Mutating a minibinder against an archaeal TIGR04076 family protein

The target was a TIGR04076 family protein from Archaea, possibly a single domain of it: MTKLKITVIKTFSPEDVFGHEMKYPNGKVVTQCDHSGLSEGTEWVVENLAKPENFCGWAWHDLYKDMCILSFGGDHFWSEPGVTYTACSDGMRPVSFKLERLKET

The starting minibinder had the sequence: GNFFSNLSEEEREEAARLLEELLLKIFEKLGIRVNEERVREGVRKFIEGDPTKEQAKEFLDFLATVLYEYVDDDEAFELYKKFAKFFQ

Predicted structure:
């Protein structure tokens, strides 16, 4: 399987998205995503489309289509060959990612 | 072994052919730019990487989702069905 690199570009807070804070039903403030390993600049090398142990499962699902496209030699029409930019589907505190097809070895 | 290592060489070659043809149809419908040789190499590496049953299941579910939601092409569905038979 072609190797891919996933990079966290930016995490967003509800203030970034809505212009104001958001709260859970229990009254706690919703913050930027704090799932393990999703801090800005964090990188993973993905082989055989295998999810890294501490990668967020929801984000993995959201990125899966783009990982497949790149892994099988496809190039998205909005970015340079072998690269795309996408985000998880969290509408209150999204995380944006860069996906890269790495050179074959 | 894992998923593809239990297939004969002839079966792996047919699976690769079906998957390549299917991916080219999917990428065309999605507007994805392709190089046929790169797609063929990606398919070869996928099969040689011998994914686990769980990884193969995830991939098959993705293919089905894309075909149902975005492609809606009878020939692509027939290719998917032929390819999916290798996973029984």
């Amino acid at each position: 399987m072609t190797k891919l690199k996933i990079t966290v570009i930016k995490t967003f807070s509800p203030e970034d998205v809505f212009g104001h804070e958001m709260k859970y039903p229990n009254g706690k403030v919703v913050t930027q995503c704090d799932h393990s390993g999703l801090s800005e600049g964090t990188e993973w090398v993905v082989e055989n489309l295998a999810k890294p142990e501490n990668f967020c499962g929801w984000a993995w699902h959201d990125l899966y289509k783009d990982m497949c496209i790149l892994s099988f030699g496809g190039d998205h029409f909005w970015s340079e060959p072998g690269v795309t930019y996408t985000a998880c589907s969290d509408g209150m505190r999204p995380v944006s990612f860069k996906l890269e097809r790495l050179k074959e070895t | 072994g894992n998923f593809f290592s239990n297939l004969s060489e002839e079966e792996r070659e047919e699976a690769a052919r079906l998957l390549e043809e299917l991916l080219l149809k999917i990428f065309e419908k999605l507007g994805i730019r392709v190089n046929e040789e790169r797609v063929r190499e990606g398919v070869r590496k996928f099969i040689e990487g011998d994914p686990t049953k769980e990884q193969a299941k995830e991939f098959l579910d993705f293919l089905a989702t894309v075909l149902y939601e975005y492609v809606d092409d009878d020939e692509a569905f027939e290719l998917y069905k032929k390819f999916a038979k290798f996973f029984q």

All structures here were computed, and every binding outcome was a prediction drawn from their interfaces, not a measurement.

The first mutant of the binder, p.Gly42Arg + p.Phe46Tyr, ranked level with the starting design, which remained the template. Both positions lay in helix 2. Gly42 had only grazed the target, whereas arginine hydrogen-bonded to target Thr2 and formed a salt bridge with Glu104, though it also approached the positive Arg101. Tyr46 kept the contact with target Phe72 but lost Met1. Gains and losses may have cancelled.

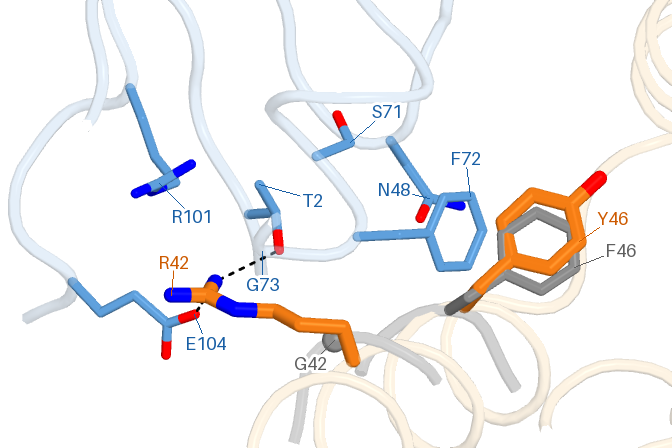
Binder p.Gly42Arg + p.Phe46Tyr near target Thr2, Phe72, Arg101 and Glu104, with old side chains gray, new ones orange and target residues blue. Throughout, dashed lines are the polar contacts of just the one model drawn; the discussion ignores those that don't recur across predictions.

On its own, p.Phe62His had a neutral predicted effect and was not kept. In helix 3, histidine lay against target Tyr64, Lys65 and Cys68, just as phenylalanine had. This patch seemed to accept a smaller, more polar ring.

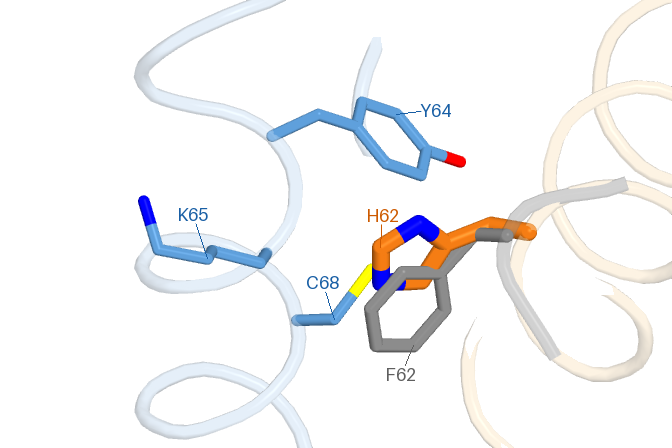
Binder p.Phe62His beside target Tyr64, Lys65 and Cys68.

The mutation p.Ile32Glu was predicted to weaken binding. From the loop after helix 1, isoleucine had rested on target Ile69, Gly74, Asp75 and His76. The mutant could not be placed reliably, so its contacts were unknown, but glutamate would plausibly suit neither the hydrophobic Ile69 nor the negative Asp75.

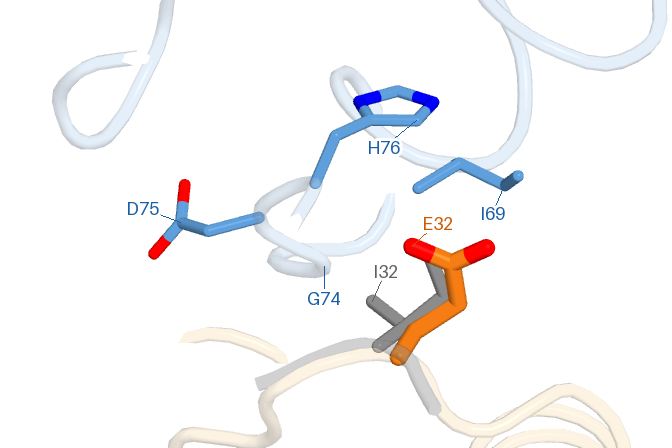
Binder p.Ile32Glu with target Ile69, Gly74, Asp75 and His76.

Next, p.Arg38Phe + p.Lys45Leu came out behind in the prediction. In helix 2, Arg38 had touched target Gly73, while Lys45 had met Met1 and formed a salt bridge with Glu104. The model found no convincing arrangement for the mutant. Leucine could not supply that salt bridge, but either mutation might have been responsible.

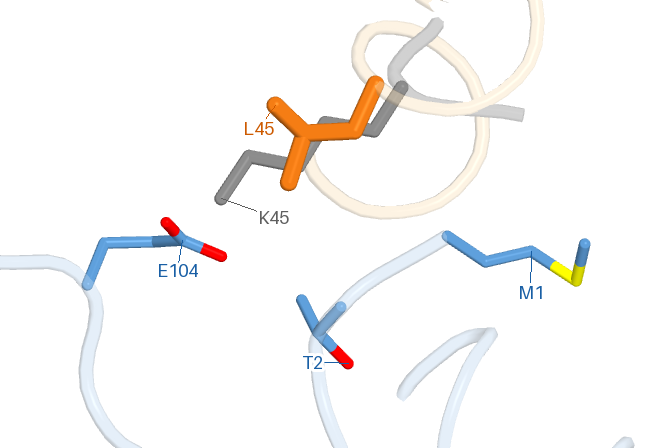
Binder p.Lys45Leu near target Met1, Thr2 and Glu104.

With p.Arg33Tyr + p.Phe46Ile, the design ranked far worse. Loop residue Arg33 had paired backbone to backbone with target Asp75 and hydrogen-bonded to the backbone of His76 and Ser79, and Phe46 had covered Met1 and Phe72. The mutant's position was uncertain. Tyrosine lacks arginine's array of hydrogen-bond donors and isoleucine lacks a ring, so both were plausible causes.

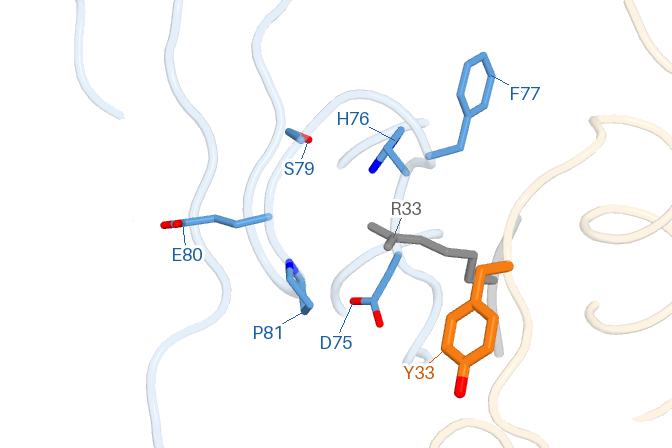
Binder p.Arg33Tyr beside the target loop containing Asp75, His76 and Ser79.

The pair p.Gly42Arg + p.Pro51Val left the predicted ranking essentially unchanged, and the template stayed. Arg42 again reached target Thr2, Phe72 and Glu104, close to Arg101, while binder Lys45 lost its packing against Met1 and Glu104. Neither proline nor valine at loop position 51 engaged the target consistently. Arginine may simply have been competing with Lys45 for the same region.

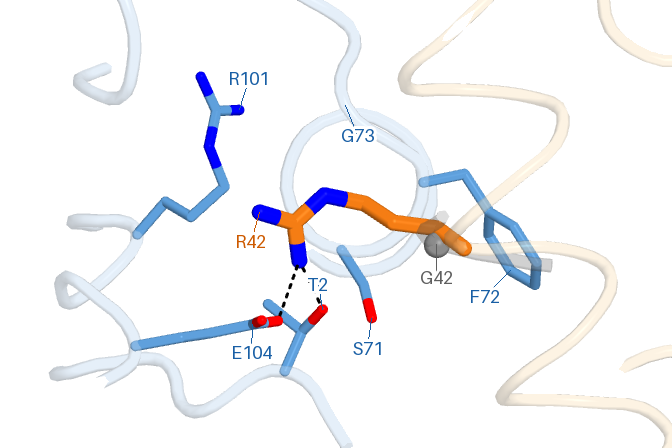
Binder p.Gly42Arg among target Thr2, Phe72, Arg101 and Glu104.

Made alone, p.Phe46Val gave what was expected to be a weaker binder. No dependable complex emerged. Valine is hydrophobic, but probably too short to span target Met1 and Phe72 as the ring had, and its branching near the backbone suits helices less well.

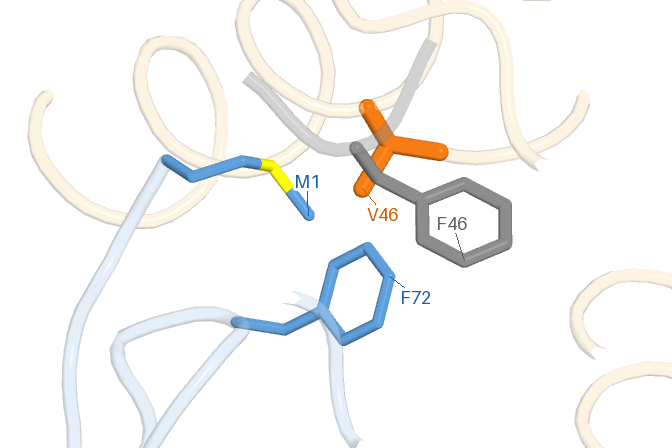
Binder p.Phe46Val with target Met1 and Phe72.

The combination p.Phe46Tyr + p.Phe62His came out far ahead in the prediction and became the template. Tyr46 kept target Phe72 and exchanged Met1 for Asn48 and Leu49, with its backbone hydrogen-bonding to Asn48. His62 held Tyr64 and Lys65 but left Cys68. Elsewhere, binder Val34 gained target Gly74 as Phe27 lost it, and binder Arg38 bonded to the backbone of Gly73, suggesting a small shift of the whole binder. His62 had been neutral alone and Tyr46 had not been tested alone, so the gain could have come from tyrosine or from the pairing.

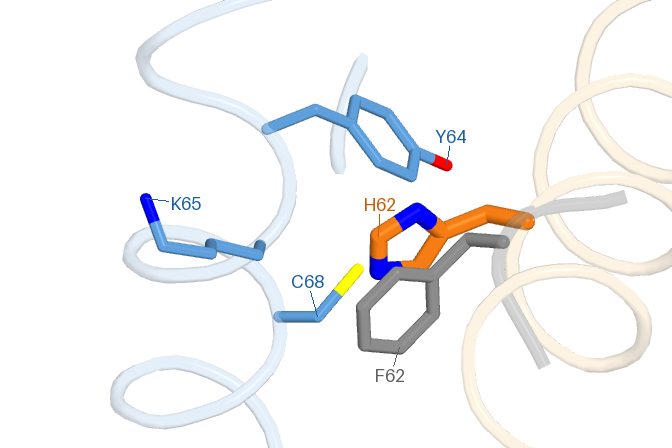
Binder p.Phe62His alongside target Tyr64, Lys65 and Cys68.

On this template, p.Gly42Arg had a strongly negative predicted effect. Glycine had sat in light contact with target Thr2, Ser71 and Phe72, and the arginine mutant could not be located with confidence. Since arginine had been tolerated earlier, the newly seated binder perhaps left it too little room.

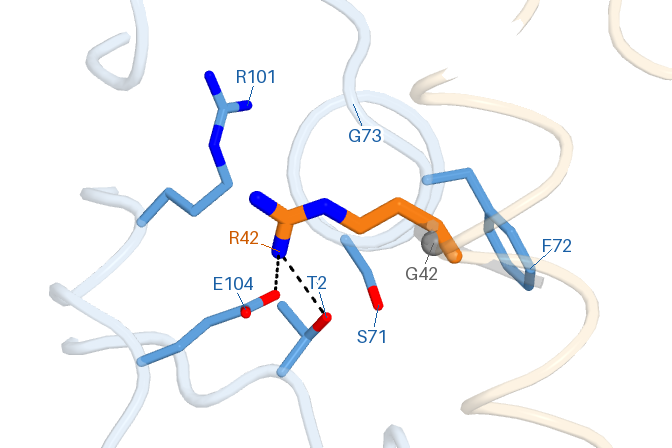
Binder p.Gly42Arg near target Thr2, Ser71, Phe72, Arg101 and Glu104.

Cutting back the side chain with p.Tyr46Ala was predicted to weaken binding greatly. Alanine touched target Met1 and Phe72 but not Asn48 or Leu49. The Val34 contact with target Gly74 and the Arg38 bond to Gly73 disappeared, and binder Phe27 moved from Phe72 to Gly74. Tyrosine therefore appeared to help position the binder well beyond its own neighbourhood.

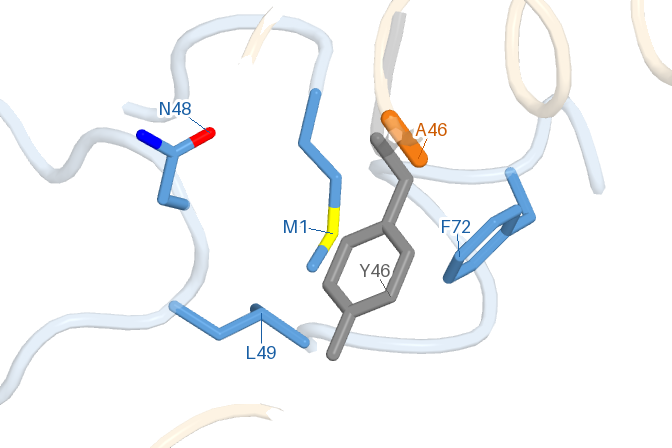
Binder p.Tyr46Ala with target Met1, Asn48, Leu49 and Phe72.

The mutant p.Phe27Met + p.Lys45Thr fell far behind in the prediction. Phe27, in helix 1, had pressed against target Ile69 and Phe72, and Lys45 had contacted Met1, Thr2 and Glu104. With no trustworthy model of the complex, the loss of the rigid ring could not be separated from the loss of lysine's reach and charge.

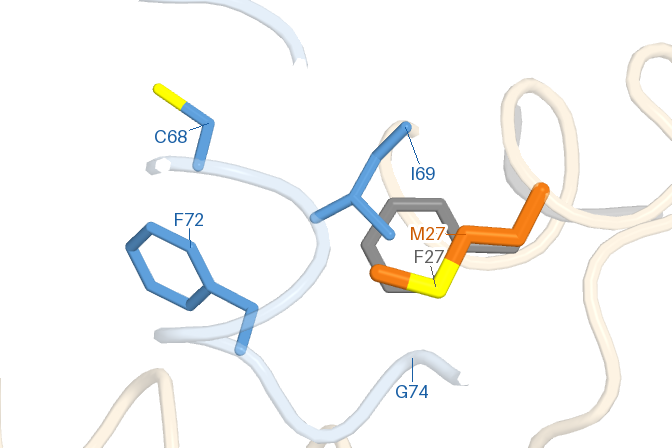
Binder p.Phe27Met facing target Cys68, Ile69, Phe72 and Gly74.

Also in helix 1, p.Leu23Val + p.Phe27His was expected to make a much weaker binder. Both original residues had touched target Phe72, and Phe27 had also covered Ile69. The mutant's placement was unresolved. A shorter side chain and a more polar ring probably covered this hydrophobic patch poorly, though their separate costs were unknown.

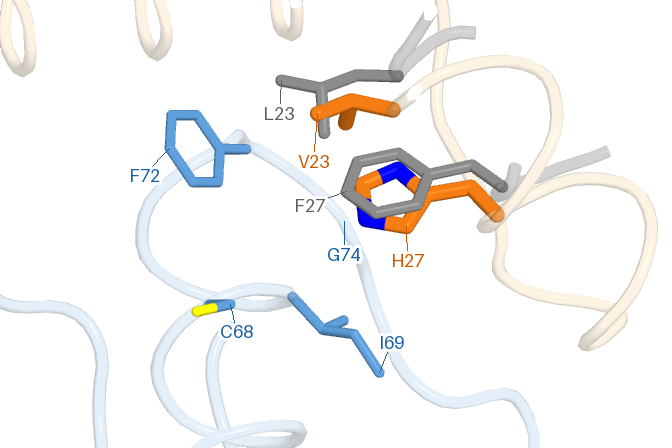
Binder p.Leu23Val + p.Phe27His opposite target Ile69 and Phe72.

For p.Glu20Gln + p.Tyr46Phe, the predicted effect was large and negative. Position 20, in helix 1, made no lasting target contact with either side chain. Phe46 retained only target Phe72, and the Val34 contact with Gly74 and the Arg38 bond to Gly73 vanished again. This pointed toward tyrosine's hydroxyl, although Gln20 could not be excluded. The lost bond to target Asn48 had come from the binder's backbone, so the contacts did not show how the hydroxyl might help.

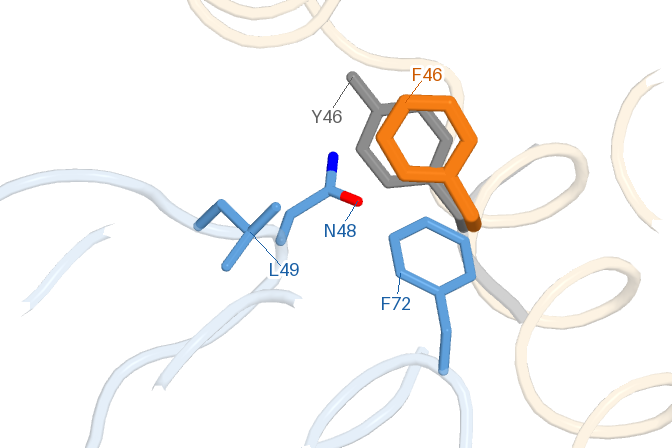
Binder p.Tyr46Phe near target Asn48, Leu49 and Phe72.

The mutation p.Val34Ala ranked better and was carried into the template. In the loop before helix 2, valine had leaned on target Gly74. Alanine only brushed Gly73 and Gly74, and binder Phe27 regained its contact with Gly74. A smaller side chain may have let the binder settle closer to this glycine-rich loop.

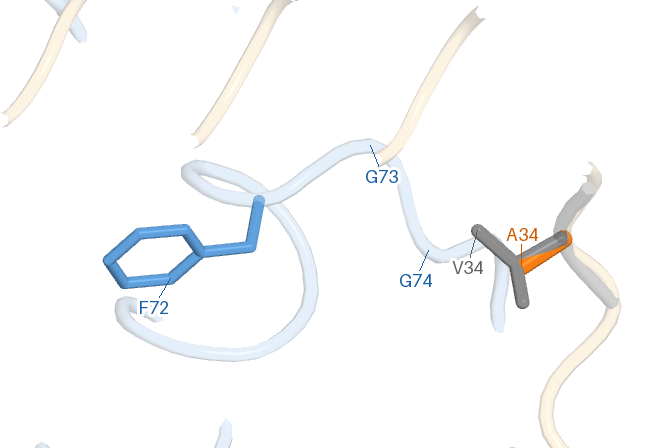
Binder p.Val34Ala beside target Phe72, Gly73 and Gly74.

Then p.Gly42Arg + p.Phe59Leu was predicted to strengthen binding, and it became the template. Where glycine had made only glancing contact, Arg42 lay against target Thr2, Ser71, Phe72, Arg101 and Glu104. It hydrogen-bonded to the backbone of Lys3, Ser71 and Leu102 and formed a salt bridge with Glu104. In helix 3, Leu59 kept target Phe72, gave up Cys68 and bonded through its backbone to Tyr64. Backbone carbonyls and a carboxylate suit arginine well, yet the same mutation had earlier ranked far worse. Leu59, the inherited Ala34 or both may have allowed it to fit.

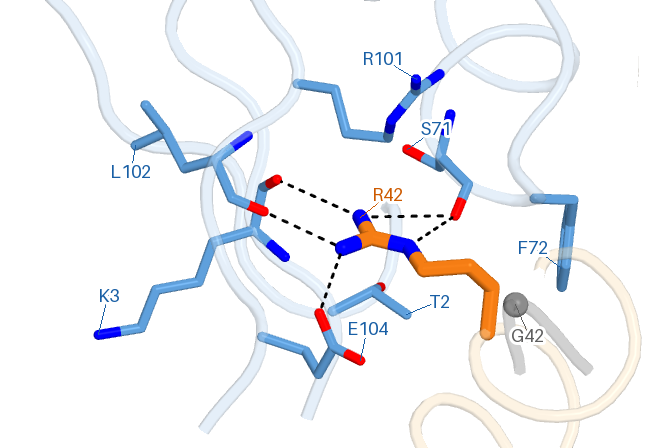
Binder p.Gly42Arg surrounded by target Thr2, Lys3, Ser71, Phe72, Arg101, Leu102 and Glu104.

The mutant p.Arg38Trp + p.Gln55Asp ranked much worse. Arg38 had bonded to the backbone of target Gly73 and formed a salt bridge with Asp75, while Gln55, in helix 3, had touched Ala50. The prediction did not settle on a complex. Tryptophan removed a positive charge near target Arg101 but could not replace the salt bridge, and aspartate may have added its own cost.

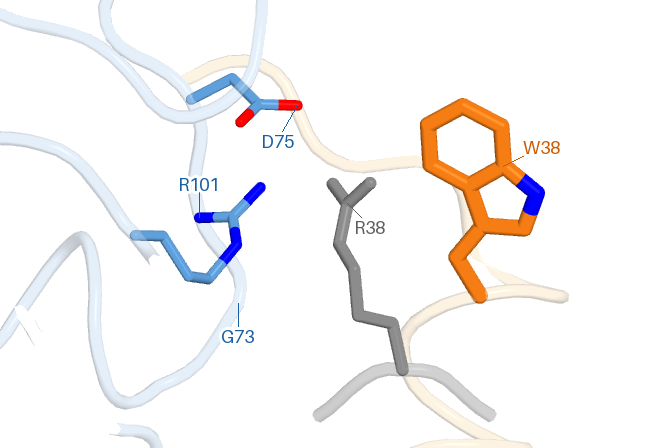
Binder p.Arg38Trp with target Gly73, Asp75 and Arg101.

The charge reversal p.Lys45Glu came out behind in the prediction. Lysine had contacted target Met1 and Glu104. Glutamate kept Met1 and gained hydrogen bonds to Thr2, but brought a negative charge near Glu104. Binder Arg42 also shifted, bonding to target Thr2 and losing the backbone of Lys3 and Ser71. Repulsion and the disturbed arginine probably outweighed the new bonds.

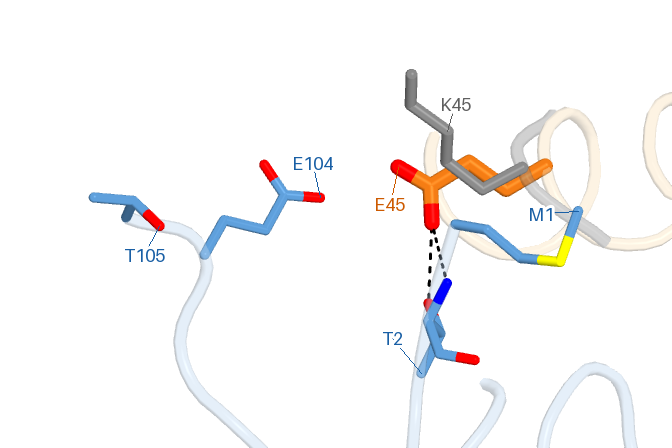
Binder p.Lys45Glu near target Met1, Thr2, Glu104 and Thr105.

With p.Lys45Arg + p.Leu59Tyr, a far weaker binder was expected. The template's contacts, from Lys45 to target Met1 and Glu104 and from Leu59 to Tyr64 and Phe72, could not be checked in so uncertain a model. Arginine preserved the charge, so its different shape or the bulkier, more polar tyrosine may have been the problem.

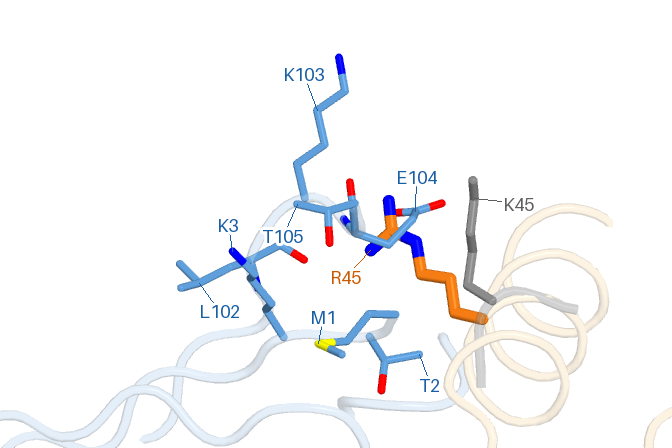
Binder p.Lys45Arg, laid onto the template's pose, near target Met1, Thr2 and Glu104.

In helix 3, p.Glu58Thr + p.Leu59His was predicted to weaken binding sharply. Glu58 had hydrogen-bonded to target Trp60 and rested on Tyr64, and threonine maintained neither contact. His59 left target Phe72 and Tyr64 to bond with the backbone of Asn48 and Leu49. Binder Arg42 again lost its bonds to target Lys3 and Ser71. The new polar contacts apparently did not compensate, although neither mutation was tested alone.

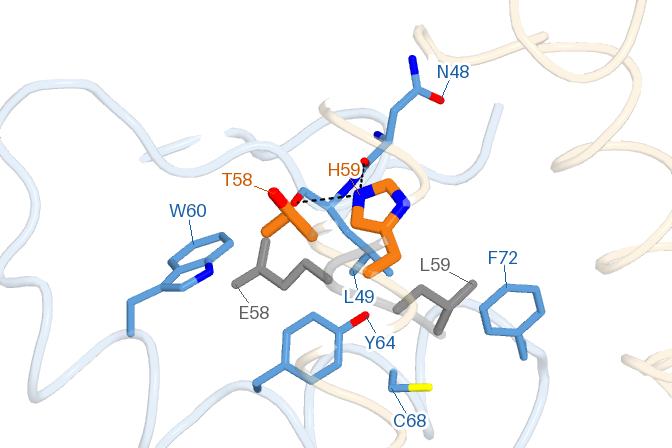
Binder p.Glu58Thr + p.Leu59His with target Asn48, Leu49, Trp60, Tyr64 and Phe72.

The best design overall carried p.Val34Ala + p.Gly42Arg + p.Phe46Tyr + p.Phe59Leu + p.Phe62His. It ranked far better than the start and had a confidently predicted interface.

Its sequence was: GNFFSNLSEEEREEAARLLEELLLKIFEKLGIRANEERVRERVRKYIEGDPTKEQAKELLDHLATVLYEYVDDDEAFELYKKFAKFFQ

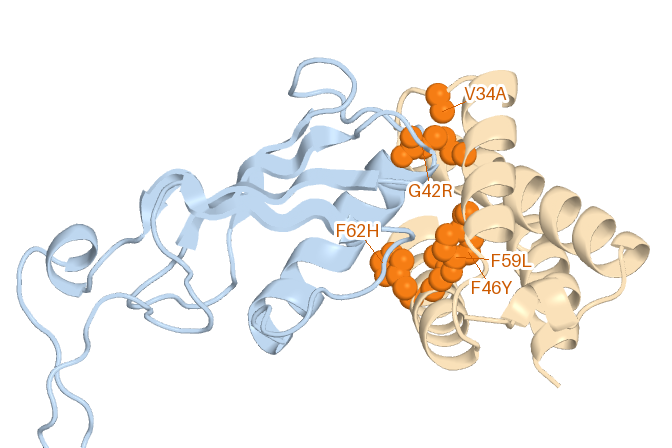
The final complex, with the target pale blue, the binder pale orange and side chains that differ from the start as orange spheres.

The predictions favored a binder that surrounded target Phe72 with hydrophobic side chains, here Leu19, Leu23, Phe27, Val43, Tyr46 and Leu59, while Phe27 and Ile32 covered target Ile69. Tyrosine was the preferred residue at binder position 46, and a small alanine suited position 34 beside the target's glycines. Position 62 accommodated histidine against target Tyr64, Lys65 and Cys68.

Around that centre, the predictions favored long polar side chains. Binder Arg33 and Arg38 engaged the target loop around Asp75, Lys45 lay by Met1 and Glu104, and Glu58 bonded to Trp60, although most of these were changed only in pairs. Arg42 was part of a gain only alongside Ala34 and Leu59, where it reached both target backbone groups and Glu104.

The clearest things to avoid, by these predictions, were glutamate at binder positions 32 and 45, each near an acidic target residue, and small side chains at 46. Paired mutants also argued against shorter or more polar residues in the hydrophobic centre, and against assuming that arginine at 42 would fit in any template.